The target is a winged helix-turn-helix transcriptional regulator from Granulicella, or possibly one domain of that protein. The site considered here spans helical residues, neighbouring strands and their connecting loops, and mixes many basic side chains with some nonpolar ones.

Target sequence: MAKSKKNRIDWAEANAACEALTEQQDSLTRDIVTRLAEKWTLWALAELAEAEGPLRFSRLMERVEGVSQKSLTKVLRQLERDGLVTRTVFAEVPPRVEYAITDLALEMLELVHPLWRWTTINIAKFEAAHAGYDRGHGR

Starting binder, a 90-residue minibinder: ELTVAEYLESPDASFEERLSALIEVMAEAADAGGEESREYAEDLFWEYAWEFVLEYDDDFDEDIDEEELEEFMLAQMSPEEREIYDRFKQ

Computed backbone of the complex, before any changes:
């Protein structure tokens, strides 16, 4: 009878999908995933999704507690470039600038949220592993 | 003829033109008076200031802070623009 752990990922299909990418597409794929793991990026996206409408920069900054203006500006520029956020400028006096989440970003959050939840549920296991390692390695 | 918003957003506008438009926002807020108008203009100033610097030099020193950004922006201002900025910030 089968005695090893089953891998629920179809590795043949996953490998074929990766092999279909050009080198540039493969690099962009890794960049997008890497950027989403950065400190402020997912938080900013989540706050825009929760607002269910456009936010001005300062209102978003209040929601992403502790972020600097510099960091939030960099995050929003990259998210706009990736098509995950829209930036809209209304030619009022003075101009009004608003940010909104895109449907693409909402799809991405649906994929990422289960990972966040799984990590939260398992946080005690990670803490125990750290403590065990640190005790065994003279930390 | 471009509006203030169009200058701020135009990829073809020079840094100097975009800075002048930003100073005009501050001048209008100062003339209008009121704390809400000034807060909003200051928020716009910093939002665009960071965007301009990042667009102007992607390798701009990661360690710069708001004071250093302000010094950079001041150095780019004409004497007339600096006077408007100083009045706004008093």
């Amino acid at each position: 009878m089968a005695k090893s752990k089953k891998n629920r990922i179809d590795w043949a299909e996953a490998n074929a999908a990766c092999e279909a990418l050009t080198e540039q597409q493969d690099s962009l794929t890794r960049d997008i995933v890497t950027r989403l793991a950065e400190k402020w990026t997912l938080w900013a996206l989540a706050e825009l999704a929760e607002a269910e409408g456009p936010l001005r920069f300062s209102r978003l900054m209040e929601r992403v507690e502790g972020v600097s203006q510099k960091s939030l500006t960099k995050v929003l520029r990259q998210l706009e470039r990736d098509g995950l956020v829209t930036r809209t400028v209304f030619a009022e006096v003075p101009p009004r600038v608003e940010y909104a989440i895109t449907d693409l970003a909402l799809e991405m959050l649906e994929l990422v949220h289960p990972l966040w939840r799984w990590t939260t549920i398992n946080i005690a296991k990670f803490e125990a592993a750290h403590a065990g390692y640190d005790r065994g390695h003279g930390r | 003829e471009l509006t203030v918003a169009e200058y701020l957003e135009s990829p073809d506008a020079s840094f100097e033109e975009r800075l002048s438009a930003l100073i005009e926002v501050m001048a209008e807020a100062a003339d209008a008076g009121g704390e809400e108008s000034r807060e909003y203009a200051e928020d716009l100033f910093w939002e665009y200031a960071w965007e301009f610097v990042l667009e102007y030099d992607d390798d701009f020193d990661e360690d710069i802070d708001e004071e250093e950004l302000e010094e950079f922006m001041l150095a780019q201002m004409s004497p007339e623009e600096r006077e408007i900025y100083d009045r706004f910030k008093q």

All structures and binding effects described here are computed, and none has been measured. Each round makes substitutions in the current lead, the best binder so far. The first lead is the starting design, which cannot be placed on the target with confidence.

## Round 1: E62D

E62D shortens an acidic loop residue that has no dependable contacts. With this substitution, the predicted affinity for the target falls. The variant's position is also uncertain, so contacts offer no explanation, and the starting design is kept.

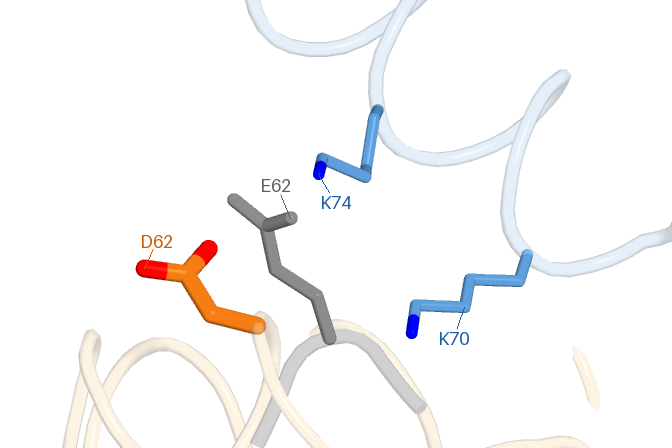
E62D near target Lys70 and Lys74, with the old side chain gray, the new one orange and target residues blue. In every panel, a dashed line is a polar contact in that particular model; the text follows the consensus of the predictions, so the two can differ.

## Round 2: L54Y and D63S

L54Y puts an aromatic ring on helix 3, and D63S removes a loop charge; neither original residue has an established partner. The variant is predicted to underperform the current lead. No reliable complex emerges to show why, and both substitutions are dropped.

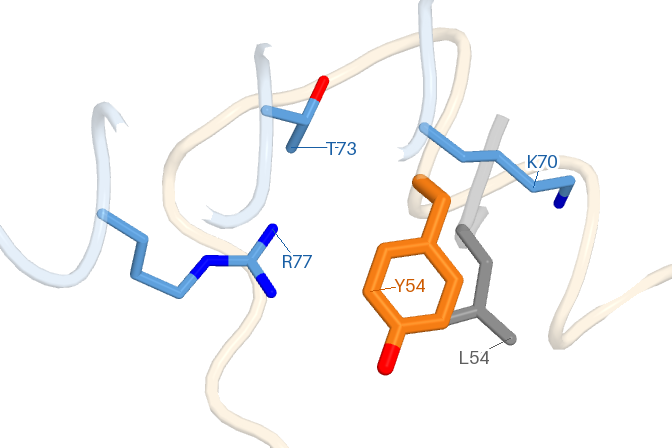
L54Y near target Lys70, Thr73 and Arg77, with the old binder superposed on the new pose.

## Round 3: L54F and E66K

L54F places a different ring on helix 3, while E66K reverses a charge on helix 4, again at positions without known partners. Predicted binding moves upward, and the variant becomes the current lead.

A defined interface now appears. Phe54 rests against target Lys70, Thr73, Lys74 and Arg77, and Lys66 hydrogen-bonds to target Gln69. Lysine and arginine have long hydrocarbon stems that plausibly make a good bed for a phenyl ring, although either substitution could account for the gain.

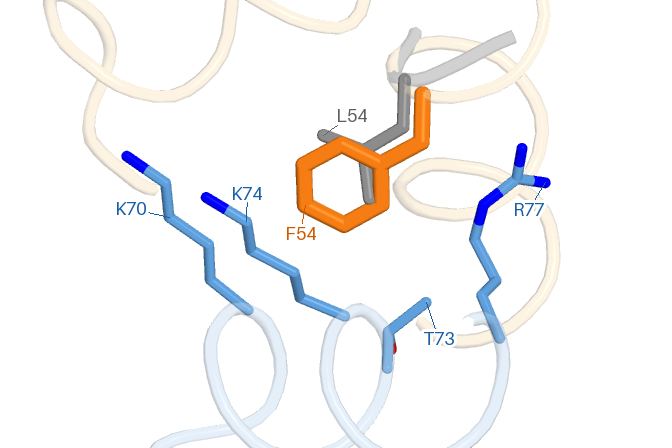
L54F beside target Lys70, Thr73, Lys74 and Arg77.

## Round 4: V4I and D43R

V4I enlarges a helix 1 residue lying against target Pro95. D43R reverses the charge of a helix 3 residue that grazes target Ser58 and Gln69. With these included, the binder is expected to fall far short of the current lead. Its placement becomes uncertain, perhaps because Arg43 is repelled by nearby target Arg56, and the pair is discarded.

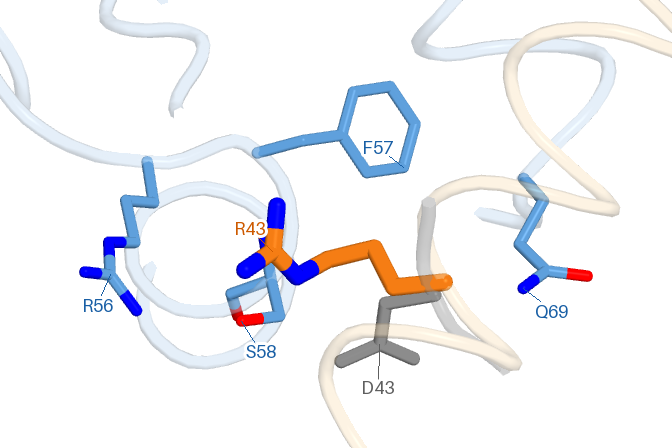
D43R near target Arg56, Phe57, Ser58 and Gln69, with the variant superposed on the earlier pose.

## Round 5: Y40L and F54E

Y40L replaces a helix 3 tyrosine that contacts target Arg56 and Pro94 and hydrogen-bonds to the Pro95 backbone. F54E replaces the ring lying across the target's Lys70 to Arg77 stretch. When both are introduced, modelled binding weakens, and the lead stands. The complex is no longer well defined. Glutamate complements the local charge, but may be a poor replacement for the ring's broad surface.

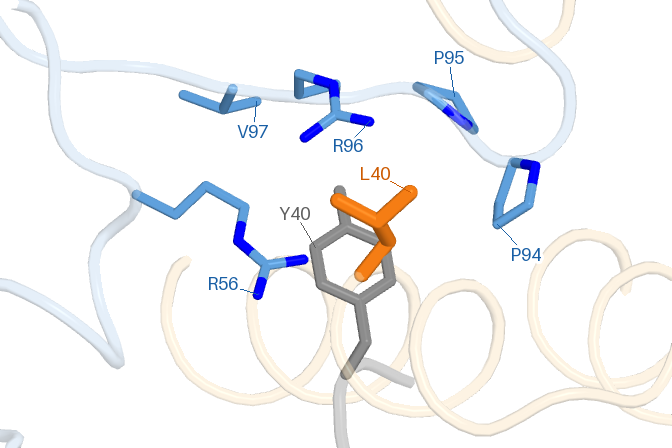
Y40L beside target Arg56, Pro94, Pro95, Arg96 and Val97.

## Round 6: F54M and K66G

F54M exchanges that same ring for a flexible nonpolar chain, and K66G removes the side chain bonded to target Gln69. Computed binding deteriorates relative to the current lead, which is retained. The variant has no trustworthy placement. Methionine may cover the target helix less well, or glycine may loosen the binder's helix 4.

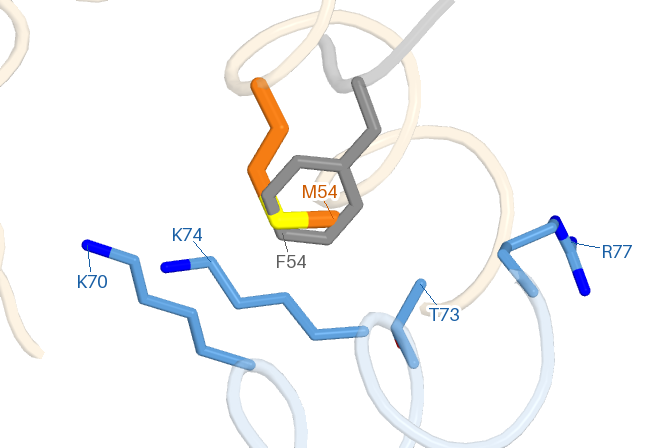
F54M beside target Lys70, Thr73, Lys74 and Arg77.

## Round 7: D43A and E51D

D43A removes the acid near target Ser58 and Gln69. E51D shortens a helix 3 glutamate that touches target Thr73 and forms salt bridges with Arg77 and Arg87. Predicted affinity falls sharply, and neither is kept. With no dependable complex to inspect, lost charge at 43 and lost reach at 51 are both plausible causes.

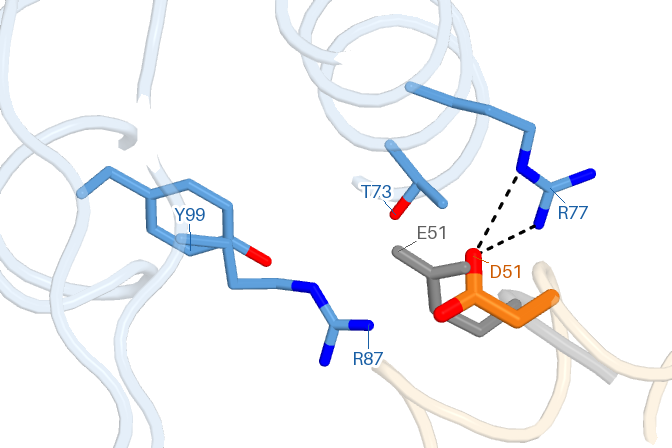
E51D beside target Thr73, Arg77, Arg87 and Tyr99.

## Round 8: E28Q and E51R

E28Q neutralizes a helix 2 residue resting on target Val93, and E51R reverses the charge that pairs with target Arg77 and Arg87. The variant is predicted to outperform the current lead, and replaces it.

Gln28 still touches Val93. Arg51 lies along target Thr73 and Arg87 and forms a salt bridge with Glu80, despite the like charge of Arg87. Elsewhere, binder Asp58 pairs with target Arg77, Tyr48 meets Arg87, and Tyr40 bonds to the Val97 backbone. Reaching an acid within this basic patch may help, though neither substitution is tested alone.

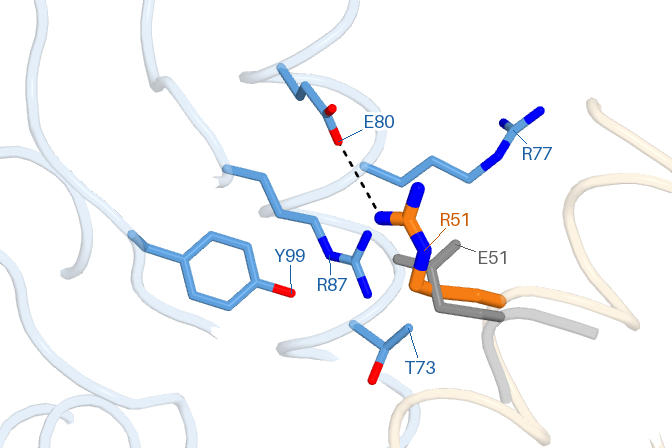
E51R beside target Thr73, Arg77, Glu80, Arg87 and Tyr99.

## Round 9: Q28E and Y40H

Q28E restores the acid beside target Val93. Y40H shrinks a ring that contacts target Arg56, Pro94 and Pro95 and bonds to the Pro95 and Val97 backbone. Predicted binding moves steeply downward, so the lead is unchanged. The variant cannot be reliably positioned. Since an earlier lead accommodated Glu28, suspicion falls more on the smaller, polar histidine, without proof.

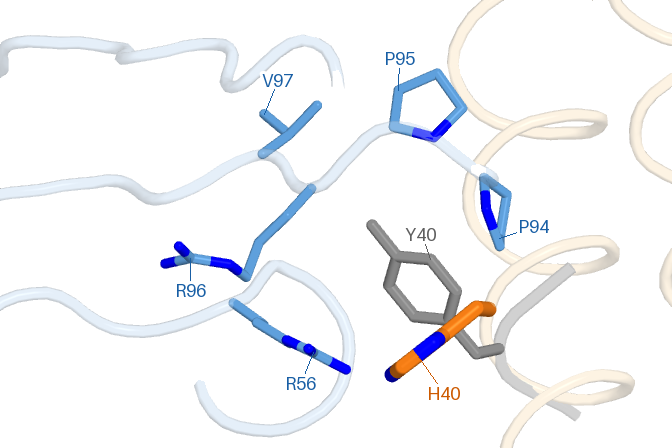
Y40H near target Arg56 and Pro94 through Val97, with the variant superposed on the earlier pose.

## Round 10: E47G and F60Y

E47G removes a helix 3 side chain that touches target Phe57, pairs with Arg87 and hydrogen-bonds to Tyr99. F60Y adds a hydroxyl to a loop residue brushing target Lys74. With both present, the binder is expected to trail the current lead by a wide margin, and they are rejected. The interface becomes indeterminate, probably because glycine supplies none of the glutamate's interactions and destabilizes helices.

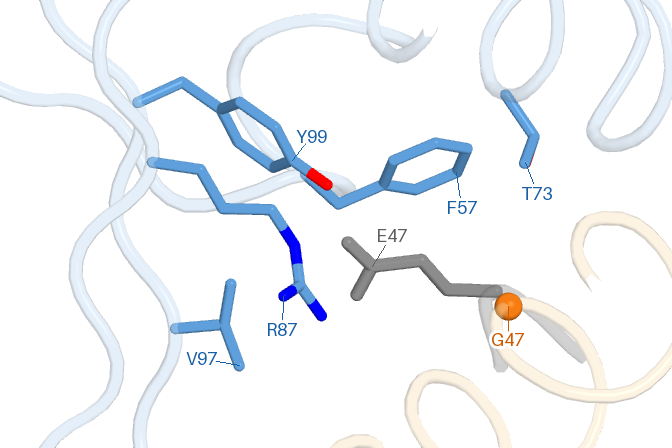
E47G near target Phe57, Arg87 and Tyr99, with the variant superposed on the earlier pose.

## Round 11: E47F and F60Q

E47F puts a ring in place of the glutamate held by target Arg87 and Tyr99, while F60Q makes the residue near target Lys74 polar. Modelled binding weakens greatly, and the lead is retained. Again no credible complex forms. Bulk apparently cannot replace the carboxylate at 47, although both rounds testing it also alter Phe60.

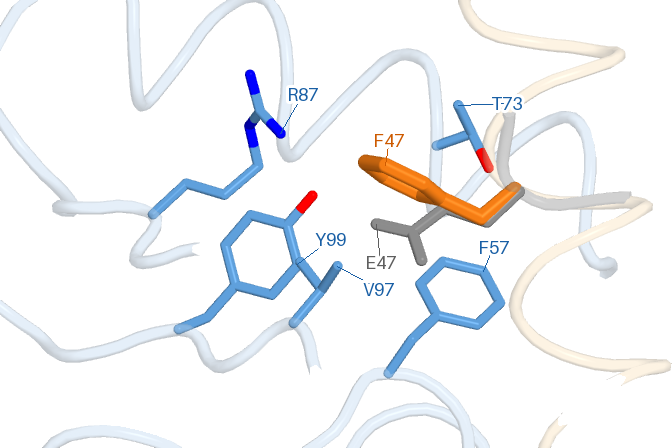
E47F beside target Phe57, Thr73, Arg87, Val97 and Tyr99.

## Round 12: V25A and R51K

V25A trims a helix 2 residue at the edge of target Pro94 and Pro95. R51K changes the base that pairs with target Glu80 and lies along Thr73 and Arg87. Computed binding deteriorates severely, and both are dropped. The binder's placement is unresolved. Positive charge alone may not reproduce arginine's reach and flat end group, or Ala25 may weaken the binder's own packing.

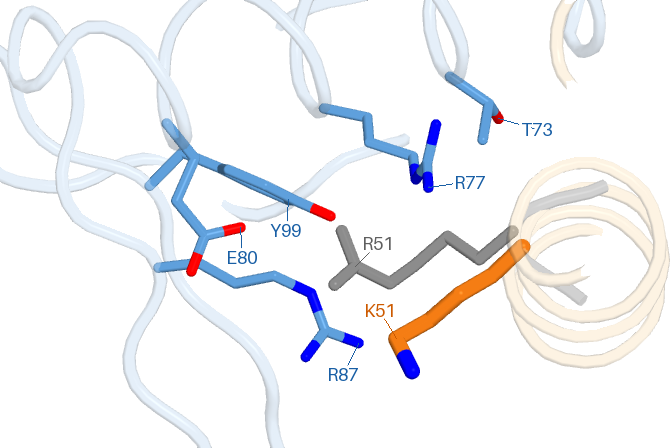
R51K beside target Thr73, Arg77, Glu80, Arg87 and Tyr99.

## Round 13: L44Q and W50T

Both substitutions fall on helix 3. L44Q replaces a leucine against target Pro95 and Val97, and W50T replaces a tryptophan spanning target Gln69, Lys70 and Thr73. Predicted affinity drops far below that of the current lead, which stays. No convincing arrangement remains, consistent with the loss of nonpolar surface on both sides of the site.

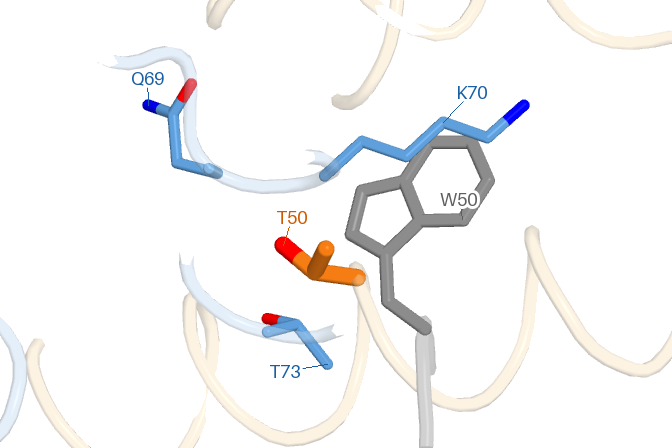
W50T beside target Gln69, Lys70 and Thr73.

## Round 14: D58E

D58E lengthens the loop acid that pairs with target Arg77. The variant is predicted to bind better than the current lead, and succeeds it. Glu58 has no persistent target contact in this model, so the contacts do not explain the gain, even though it belongs to this one substitution.

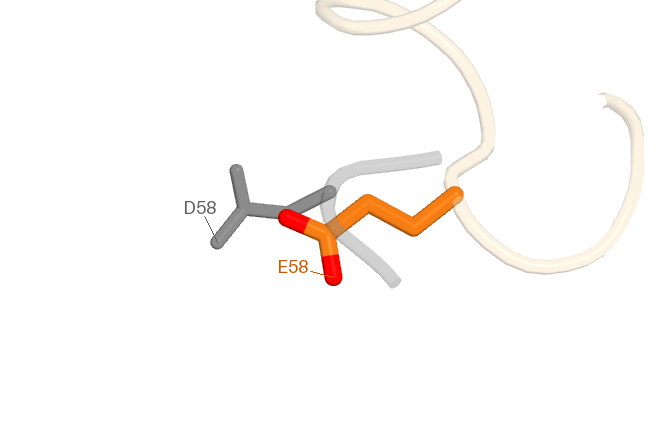
D58E, with the old binder superposed on the new pose and no target residue close enough to draw.

## Round 15: Y40I and K66D

Y40I replaces the tyrosine that contacts target Arg56, Pro94 and Pro95 and bonds to that loop's backbone. K66D reverses the charge of the residue bonded to target Gln69. The predicted direction of binding is upward, and both are carried forward.

Ile40 sits against target Arg56 and Arg96, while Asp66 hydrogen-bonds to the backbone of target Gln69 and Lys70. Binder Glu39 gains salt bridges with target Arg56 and Arg59, and Asp43 with Arg56. These ion pairs may outweigh the tyrosine's lost bonds, but credit cannot be divided. Leucine at 40 fared worse alongside F54E, so smaller size is no guarantee.

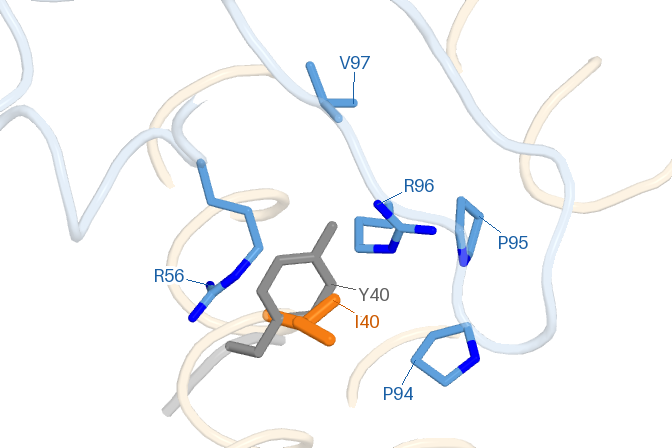
Y40I beside target Arg56, Pro94, Pro95, Arg96 and Val97.

## Round 16: Y7V and I64W

Y7V shrinks a helix 1 residue with no lasting target contact. I64W enlarges a loop residue whose backbone hydrogen-bonds to target Lys70. With these included, the binder is expected to outbind the current lead, and it takes over. Trp64 keeps the backbone bond and Val7 gains no partner. The contacts leave the improvement unexplained; an effect within the binder is possible.

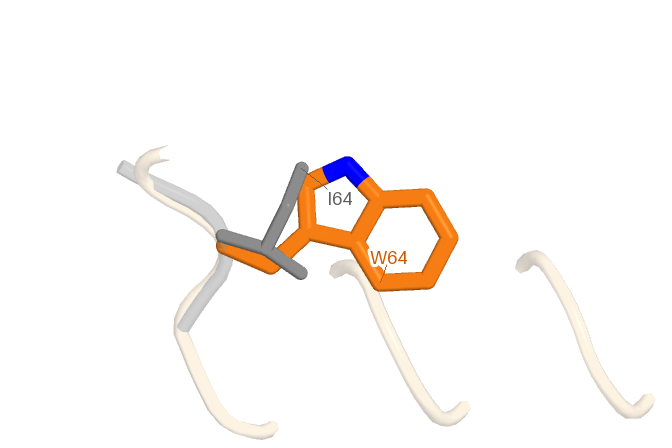
I64W, with no target residue close enough to draw.

## Round 17: M26L

M26L exchanges nonpolar residues at a helix 2 position that does not steadily touch the target. Modelled binding stays about the same, and the lead keeps Met26. Leu26 also makes no stable contact. Binder Phe60 meets target Lys70, and Asp66 trades its bonds to the target backbone for one to Gln69, shifts that apparently balance out.

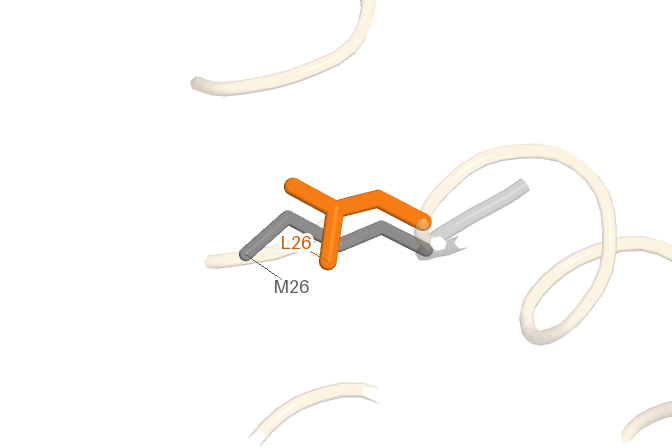
M26L, with no target residue close enough to draw.

## Round 18: E39M and R51N

E39M removes the helix 3 acid paired with target Arg56 and Arg59. R51N shortens the residue that pairs with target Glu80 and lies against Thr73, Arg77 and Arg87. Computed binding deteriorates relative to the current lead, and neither is adopted.

Met39 merely touches target Arg59, and Asn51 contacts and hydrogen-bonds to target Arg77. Binder Glu36 takes over the bridges to Arg56 and Arg59, which suggests, without isolating it, that losing the Glu80 pairing is costly.

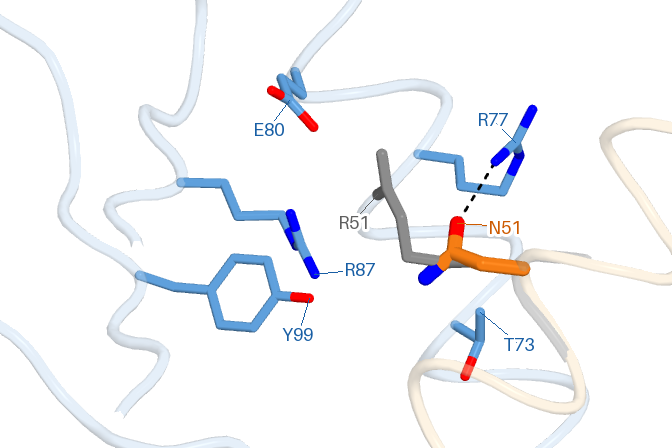
R51N beside target Thr73, Arg77, Glu80, Arg87 and Tyr99.

## What the predictions favor

The best design comes from round 16 and carries Y7V, E28Q, Y40I, E51R, L54F, D58E, I64W and E66D relative to the start. Its predicted binding is far better, and its interface is modelled with confidence.

Final sequence: ELTVAEVLESPDASFEERLSALIEVMAQAADAGGEESREIAEDLFWEYAWRFVFEYDEDFDEDWDDEELEEFMLAQMSPEEREIYDRFKQ

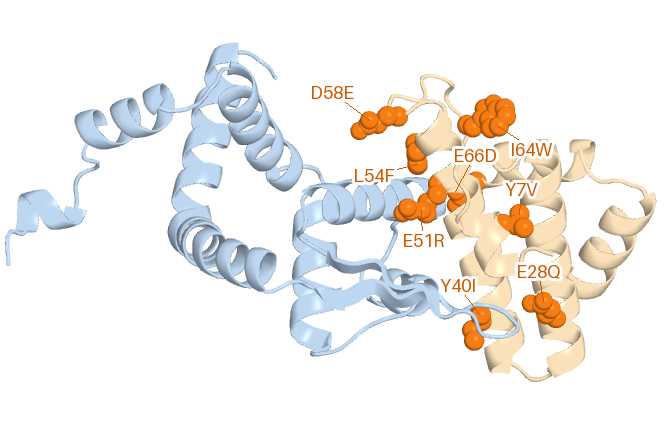
The final complex, with the target pale blue, the binder pale orange and side chains that differ from the start as orange spheres.

The predictions favor an interface carried by helix 3, with acids placed against specific target arginines. Glu39 and Asp43 serve Arg56, with Glu39 also reaching Arg59, while Glu47 engages Arg87 and Tyr99. At the margins, Glu9 pairs with target Arg87, Glu58 reaches Arg81 in the final model, and Asp66 meets the Gln69 and Lys70 backbone. Position 51 is the exception, where a long arginine finds target Glu80.

Aromatic side chains suit the target helix running from Gln69 to Arg77, which Trp46, Trp50 and Phe54 cover. Nonpolar residues suit the target's Ala91 to Val97 stretch, met by Val4, Ala5, Ile40, Leu44 and Tyr48.

Most of the evidence comes from paired substitutions, so individual preferences remain provisional. Within that limit, the predictions argue against removing the acids at 39, 43 and 47, putting shorter side chains in place of Arg51, making 44 or 50 polar, and giving up the phenylalanine at 54.